# Side-chain replacements in a minibinder against phosphoribosyl-ATP pyrophosphohydrolase

A helical surface that mixes hydrophobic and charged side chains poses a chemical problem: a binder must cover the former without stranding the latter away from water. The site on *Caloramator* phosphoribosyl-ATP pyrophosphohydrolase is such a surface, and an 84-residue minibinder approaches it mainly through its first and third helices.

Target sequence: MELLVLKKENETYSDIFNKLVEEVMEIKTEIEAIELEVGEKEKLIAETLDVIQVCIGLLDKLSHEGVNIRKAIEKHNLKLLQRGWRYKKVLYIDVD

Starting binder: MTRAELQRAVLATKREINEFMSELSGRRFRISDDDLDAIFAEEPPEGESDGELFRRWLKELFRRAMREFPRVREEARRERAAAQ

Predicted starting complex, target first:
């Protein structure tokens, strides 16, 4: 299973935030449609992937600005376990 | 589900968008009732299902909101920066 890191030129943090706001509204649309029994789960998964894509773009920008993404993920997972969260599965992420 | 029930759901969503975007921008943000009336007045494509109608109404609502939100947010940020 593969996710893409897209090329983005001159994208600011403000640009990314505005995209995230828009994608959250699209998820809200599809969830409301499903709750009103006029929705399609395939459309909801598409909008969910769009939110994930925006977040991947944010992580990529942070990486180019010197943040160690692997270390941040490890710290995040340690924090979750220390707080007593339980998990079902692990998603393995390899960056080529 | 009836058209009236879908319209009420879209109206509720408009109110939530206005509140949410006002909070996010730090400035009053409002999609008007006139904008919503215009959205409801558009002639639907032939054969449009209830789900397609609901999505079309909400997509148009979001398009109108996103036309203004970045500008409103940037103006609020500039005012805060100028006041420092």
């Amino acid at each position: 299973m593969e996710l893409l890191v897209l090329k983005k030129e001159n994208e600011t943090y403000s640009d990314i935030f505005n995209k995230l706001v828009e994608e959250v509204m699209e998820i809200k649309t599809e969830i409301e449609a499903i709750e009103l029994e006029v929705g399609e789960k395939e459309k909801l998964i598409a909008e969910t992937l769009d939110v994930i894509q925006v977040c991947i773009g944010l992580l990529d920008k942070l990486s180019h600005e010197g943040v160690n993404i692997r270390k941040a993920i490890e710290k995040h997972n340690l924090k979750l376990l220390q707080r007593g969260w339980r998990y079902k599965k692990v998603l393995y992420i390899d960056v080529d | 589900m009836t058209r009236a029930e879908l319209q009420r759901a879209v109206l509720a969503t408009k109110r939530e968008i206005n509140e949410f975007m006002s909070e996010l921008s730090g400035r009053r943000f409002r999609i008007s009732d006139d904008d919503l009336d215009a959205i409801f007045a558009e002639e639907p494509p032939e054969g449009e299902s209830d789900g397609e109608l609901f999505r079309r109404w909400l997509k148009e609502l979001f398009r109108r909101a996103m036309r203004e939100f970045p500008r409103v947010r940037e103006e609020a940020r500039r005012e805060r920066a100028a006041a420092q």

All structures and effects on binding are computational judgements from structure prediction, not measurements. Each candidate is built from and compared with the reference, the best design so far.

## Pro70Lys

Binder Pro70, in helix 3, rests against target Asn18. The interface with lysine is predicted to be worse than that of the starting design. No reliable pose emerges, so contacts cannot explain the loss.

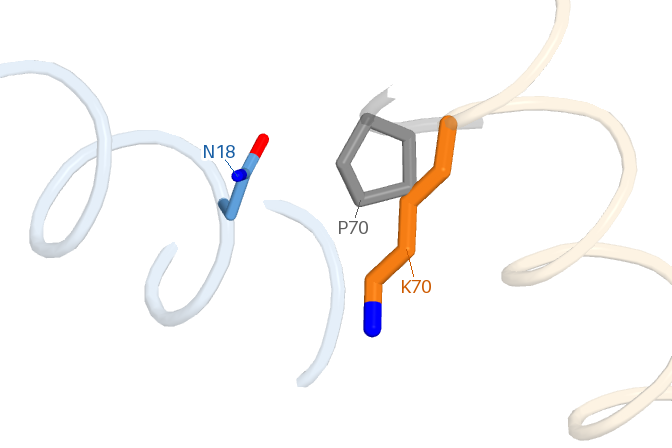
Pro70Lys beside target Asn18, with the old side chain gray, the new one orange and target residues blue. Here and below, any dashes link polar atoms that lie close in one sampled model; the description keeps to bonds found in a majority of the models.

## Leu58Lys

Binder Leu58, in helix 3, packs against target Thr29. Should it become lysine, recognition is expected to deteriorate. The model cannot place this candidate confidently, leaving the cause open.

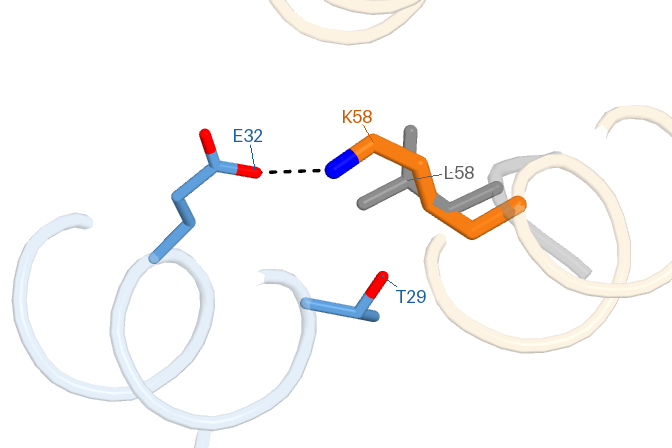
Leu58Lys with target Thr29 and Glu32.

## Phe62His

Binder Phe62, in helix 3, covers target Met25, Glu26 and Thr29. With histidine in place, the modelled engagement improves, and this candidate becomes the reference. His62 keeps the first two contacts and hydrogen-bonds to Glu26, while binder Met21 and Met66 gain contact with target Met25. A smaller side chain may fit better here.

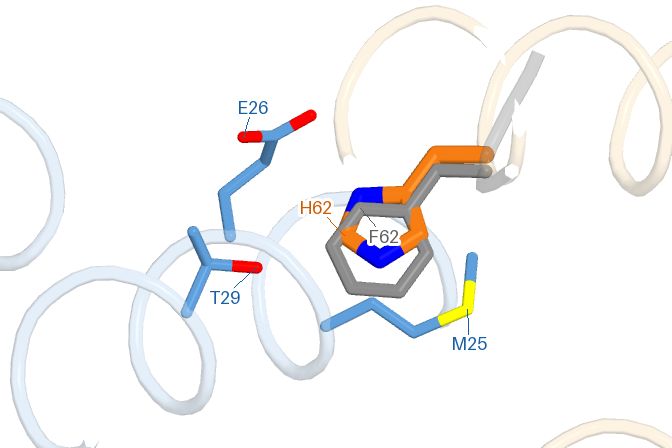
Phe62His with target Met25, Glu26 and Thr29.

## Glu16His

Binder Glu16, in helix 1, forms a salt bridge with target Lys28 but lies near target Glu32. With histidine, the complex is predicted to form less readily. His16 only grazes Lys28, suggesting that the salt bridge outweighs any repulsion from Glu32.

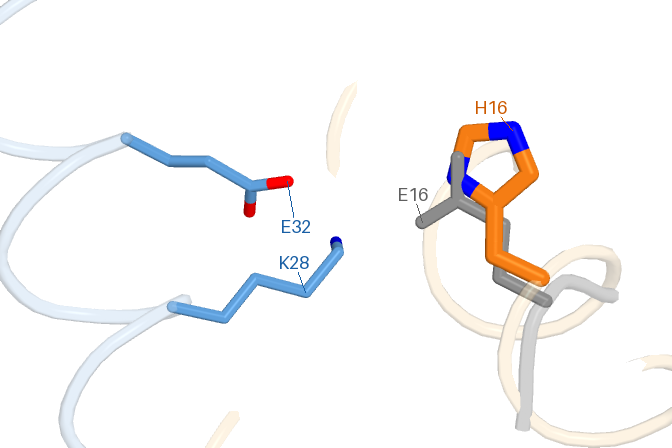
Glu16His with target Lys28 and Glu32.

## Phe54Ala

Binder Phe54, in helix 3, spans target Glu32, Ala33, Leu36 and Val38. The computed interface with alanine is worse than that of the reference. Ala54 makes no lasting contact, probably because a methyl group cannot cover this largely hydrophobic patch.

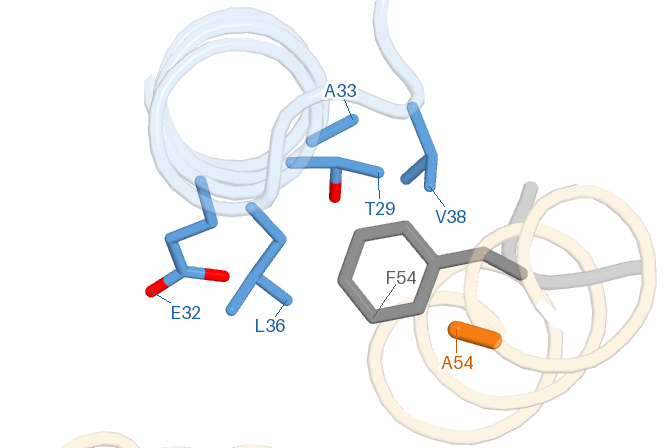
Phe54Ala with target Thr29, Glu32, Ala33, Leu36 and Val38.

## His62Leu

Binder His62 packs against target Met25 and Glu26, hydrogen-bonding to the latter. Should leucine replace it, predicted recognition continues about unaltered, and the reference keeps histidine. Leu62 retains the packing without the hydrogen bond, so that bond appears dispensable. What the two residues share is less bulk than phenylalanine.

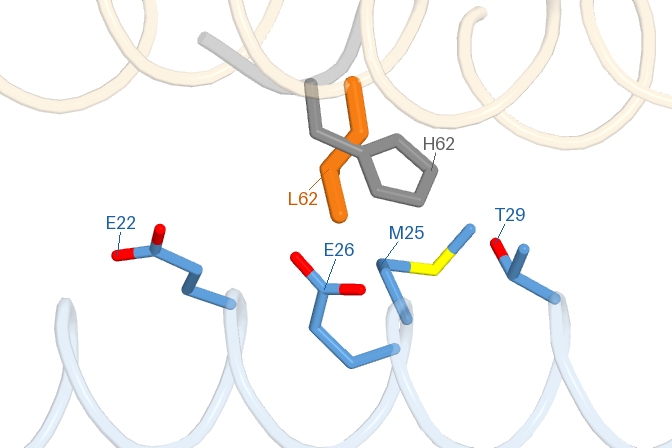
His62Leu with target Glu22, Met25, Glu26 and Thr29.

## Phe20Tyr + Met21Pro

In helix 1, binder Phe20 grazes target Val21, and binder Met21 contacts target Met25. With both replacements, the target is predicted to be engaged far worse, and no dependable pose results. Proline lacks the backbone NH that a helix needs and is a plausible cause, although neither replacement is isolated.

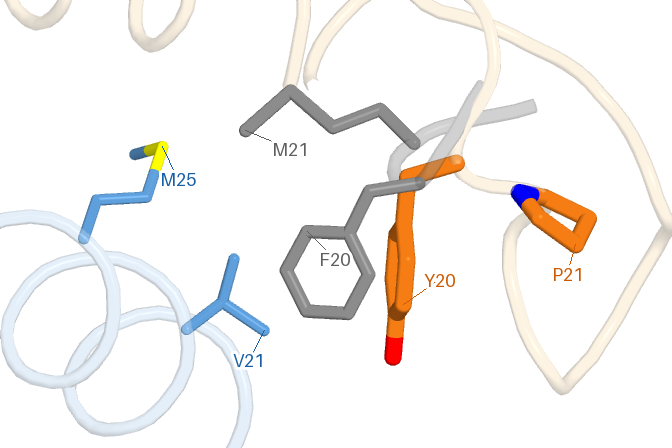
Phe20Tyr + Met21Pro, laid onto the earlier design's pose, with target Val21 and Met25.

## Lys59Ile

Binder Lys59, in helix 3, forms a salt bridge with target Glu26. With isoleucine, the complex is expected to form less readily. Ile59 has no stable target contact; it presumably lacks both the reach and the charge to pair with the glutamate.

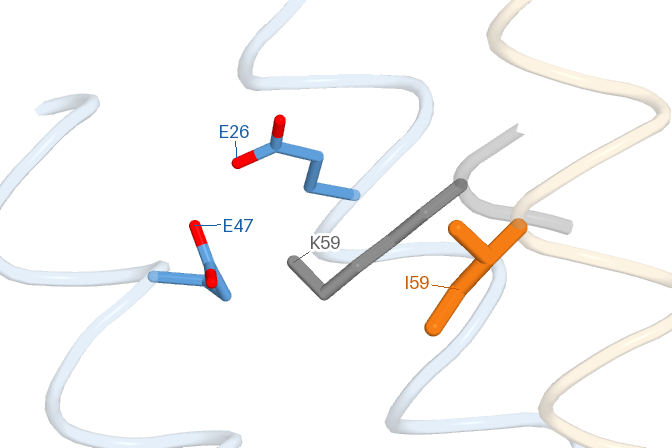
Lys59Ile with target Glu26 and Glu47.

## Phe20Trp + Ile39Leu

Binder Phe20 makes only glancing contact with target Val21, while Ile39, in helix 2, has no steady target partner. The predicted interface is far better than that of the reference, and both replacements are carried forward. Trp20 lies across target Val21, Val24 and Met25, whereas Leu39 still makes no steady contact. Hydrophobic burial by the larger ring is the likely explanation, though Leu39 could contribute through the binder's fold.

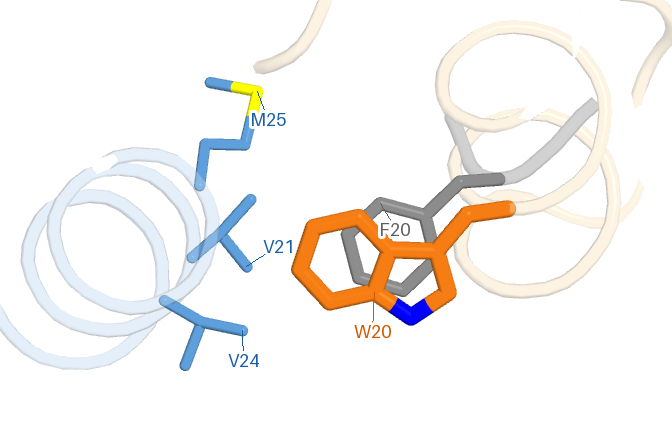
Phe20Trp with target Val21, Val24 and Met25.

## Gly51Val + Met66Tyr

In helix 3, binder Gly51 skims target Val38, and Met66 packs against target Asn18, Glu22 and Met25. Should both be replaced, recognition is predicted to deteriorate sharply. No trustworthy pose is found. Both replacements add bulk, and either might crowd the interface.

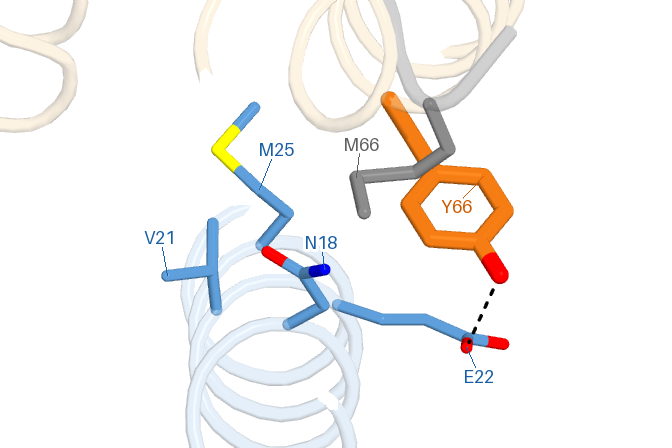
Met66Tyr with target Asn18, Val21, Glu22 and Met25.

## Arg73Gln

Binder Arg73, in helix 3, lies against target Phe17. With glutamine in place, modelled engagement is worse than for the reference. Gln73 scarcely reaches the ring, which the longer arginine, with its flat, cationic end, probably covers better.

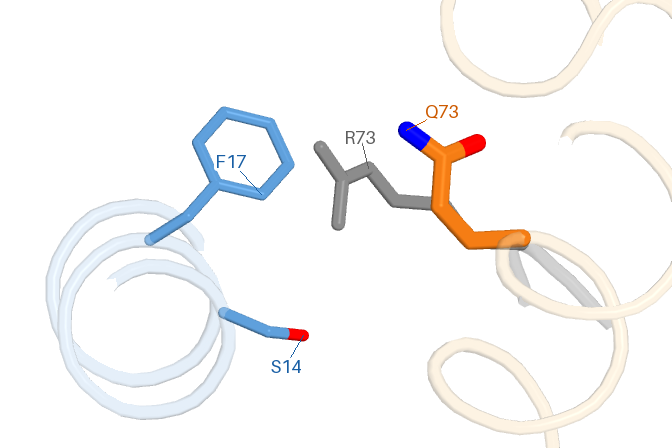
Arg73Gln with target Ser14 and Phe17.

## Pro70Lys in the Trp20 background

Binder Pro70 still rests on target Asn18. If it becomes lysine, the complex is predicted to form far less readily. Lys70 keeps that contact and binder Arg73 gains hydrogen bonds to target Ser14 and Asn18, but binder Trp20 leaves target Val21. Proline may shape the helix in a way that seats the binder well.

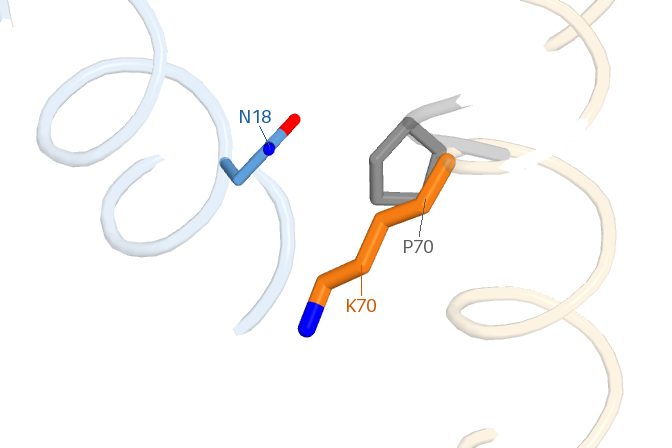
Pro70Lys with target Asn18.

## Met66Val

Binder Met66 stretches across target Asn18, Glu22 and Met25. The computed interface with valine is far worse than that of the reference, and the pose becomes uncertain. Together with the tyrosine candidate, this hints that the position needs a long, flexible, unbranched chain.

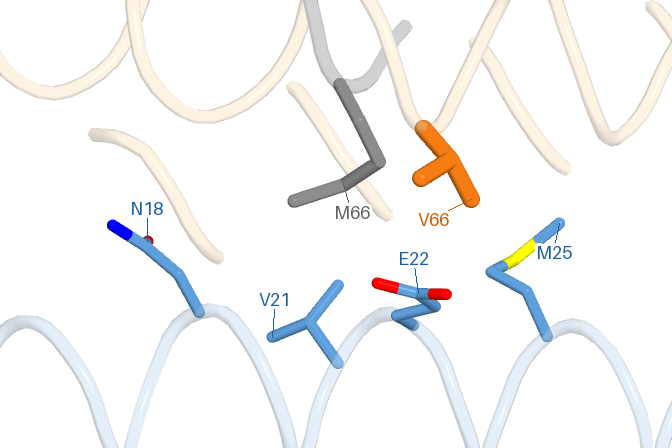
Met66Val with target Asn18, Val21, Glu22 and Met25.

## Met1Pro + Leu58Lys

Binder Met1, in the terminal loop, touches target Leu36, and Leu58 packs against target Thr29. Should both be replaced, recognition is expected to improve, and the pair enters the reference. Pro1 contacts target Val38. Lys58 keeps the Thr29 packing and forms a salt bridge with target Glu32, despite nearby target Lys28. Since Leu58Lys alone was unfavorable in the starting design, any benefit probably depends on Pro1 or the intervening replacements.

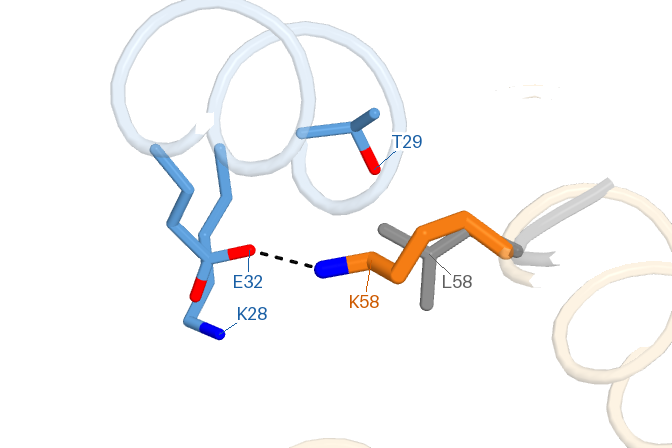
Leu58Lys with target Lys28, Thr29 and Glu32.

## Gly51Asp + Arg55Glu

Binder Gly51 lies just within reach of target Val38. Arg55, also in helix 3, forms a salt bridge with target Glu30 and sits near target Lys43. With both replacements, predicted engagement is far worse. Asp51 packs against Val38, while Glu55 pairs with Lys43 but faces Glu30, and binder Phe54 loses target Thr29 and Glu32. Two added carboxylates probably suit this acidic region poorly, though their effects cannot be separated.

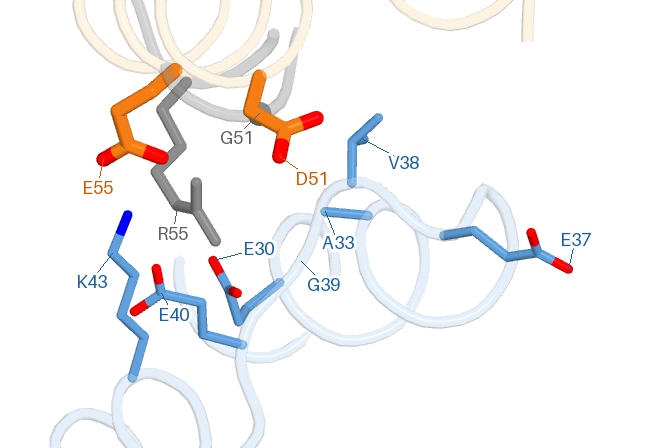
Gly51Asp + Arg55Glu with target Glu30, Ala33, Glu37, Val38, Gly39, Glu40 and Lys43.

## Thr13Ser

Binder Thr13, in helix 1, brushes target Lys28 and Glu32. With serine, the complex is predicted to form more readily, and this candidate becomes the reference. Ser13 hydrogen-bonds to Glu32, while binder Ala9 and Ile17 gain packing against target Leu36 and Lys28, respectively. Threonine makes that hydrogen bond in several other designs, so the gain may come from a closer fit without its methyl group.

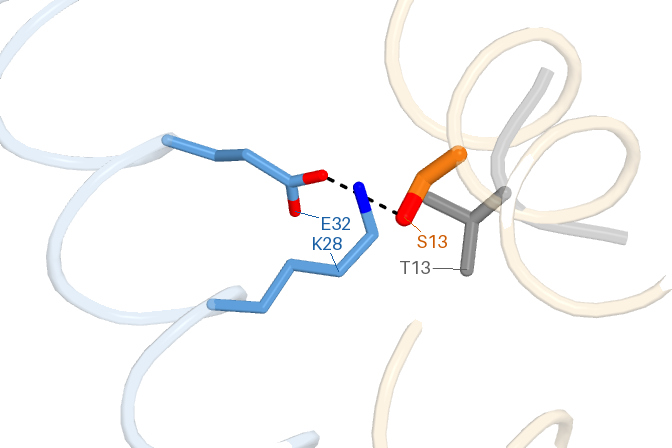
Thr13Ser with target Lys28 and Glu32.

## Pro70Leu + Arg73Lys

Binder Pro70 contacts target Asn18, and Arg73 covers target Phe17. The predicted interface with both replacements is worse than that of the reference. Leu70 hardly meets Asn18, and Lys73 exchanges the Phe17 packing for hydrogen bonds to target Ser14 and Asn18. Binder Trp20 loses target Val21 and Met25, suggesting that the new polar contacts do not repay the lost packing.

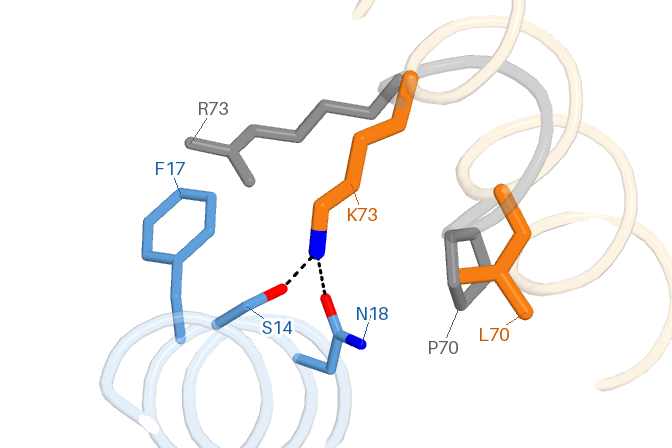
Pro70Leu + Arg73Lys with target Ser14, Phe17 and Asn18.

## The resulting design

The best design carries Met1Pro + Thr13Ser + Phe20Trp + Ile39Leu + Leu58Lys + Phe62His. Its interface is modelled with confidence and predicted to be far better than that of the start.

Final binder: PTRAELQRAVLASKREINEWMSELSGRRFRISDDDLDALFAEEPPEGESDGELFRRWKKELHRRAMREFPRVREEARRERAAAQ

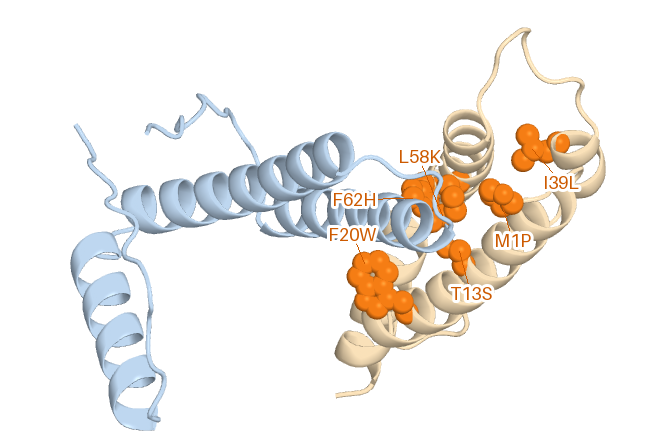
The final complex, with the target pale blue, the binder pale orange and side chains that differ from the start as orange spheres.

## What the target wants from a binder

The predictions favor broad hydrophobic coverage, with binder Trp20 over target Val21, Val24 and Met25, and binder Phe54 over target Ala33 and Leu36. Further along helix 3, they favor a flexible methionine at 66, proline at 70 and arginine at 73 against target Phe17. Position 62 does better with histidine or leucine than with phenylalanine, and position 13 with serine than with threonine.

Around this packing, the predictions favor complementary charges: binder Glu16 with target Lys28, binder Lys59 with target Glu26, and binder Arg55 with target Glu30. Binder Lys58 against target Glu32 is favored only alongside other replacements.

They disfavor shortening the side chains at 54, 66 or 73, removing the salt bridges at 16 or 59, and trading packing for hydrogen bonds. On the evidence of paired replacements only, proline at 21, added bulk at 51 and 66, and carboxylates at 51 and 55 are also best avoided.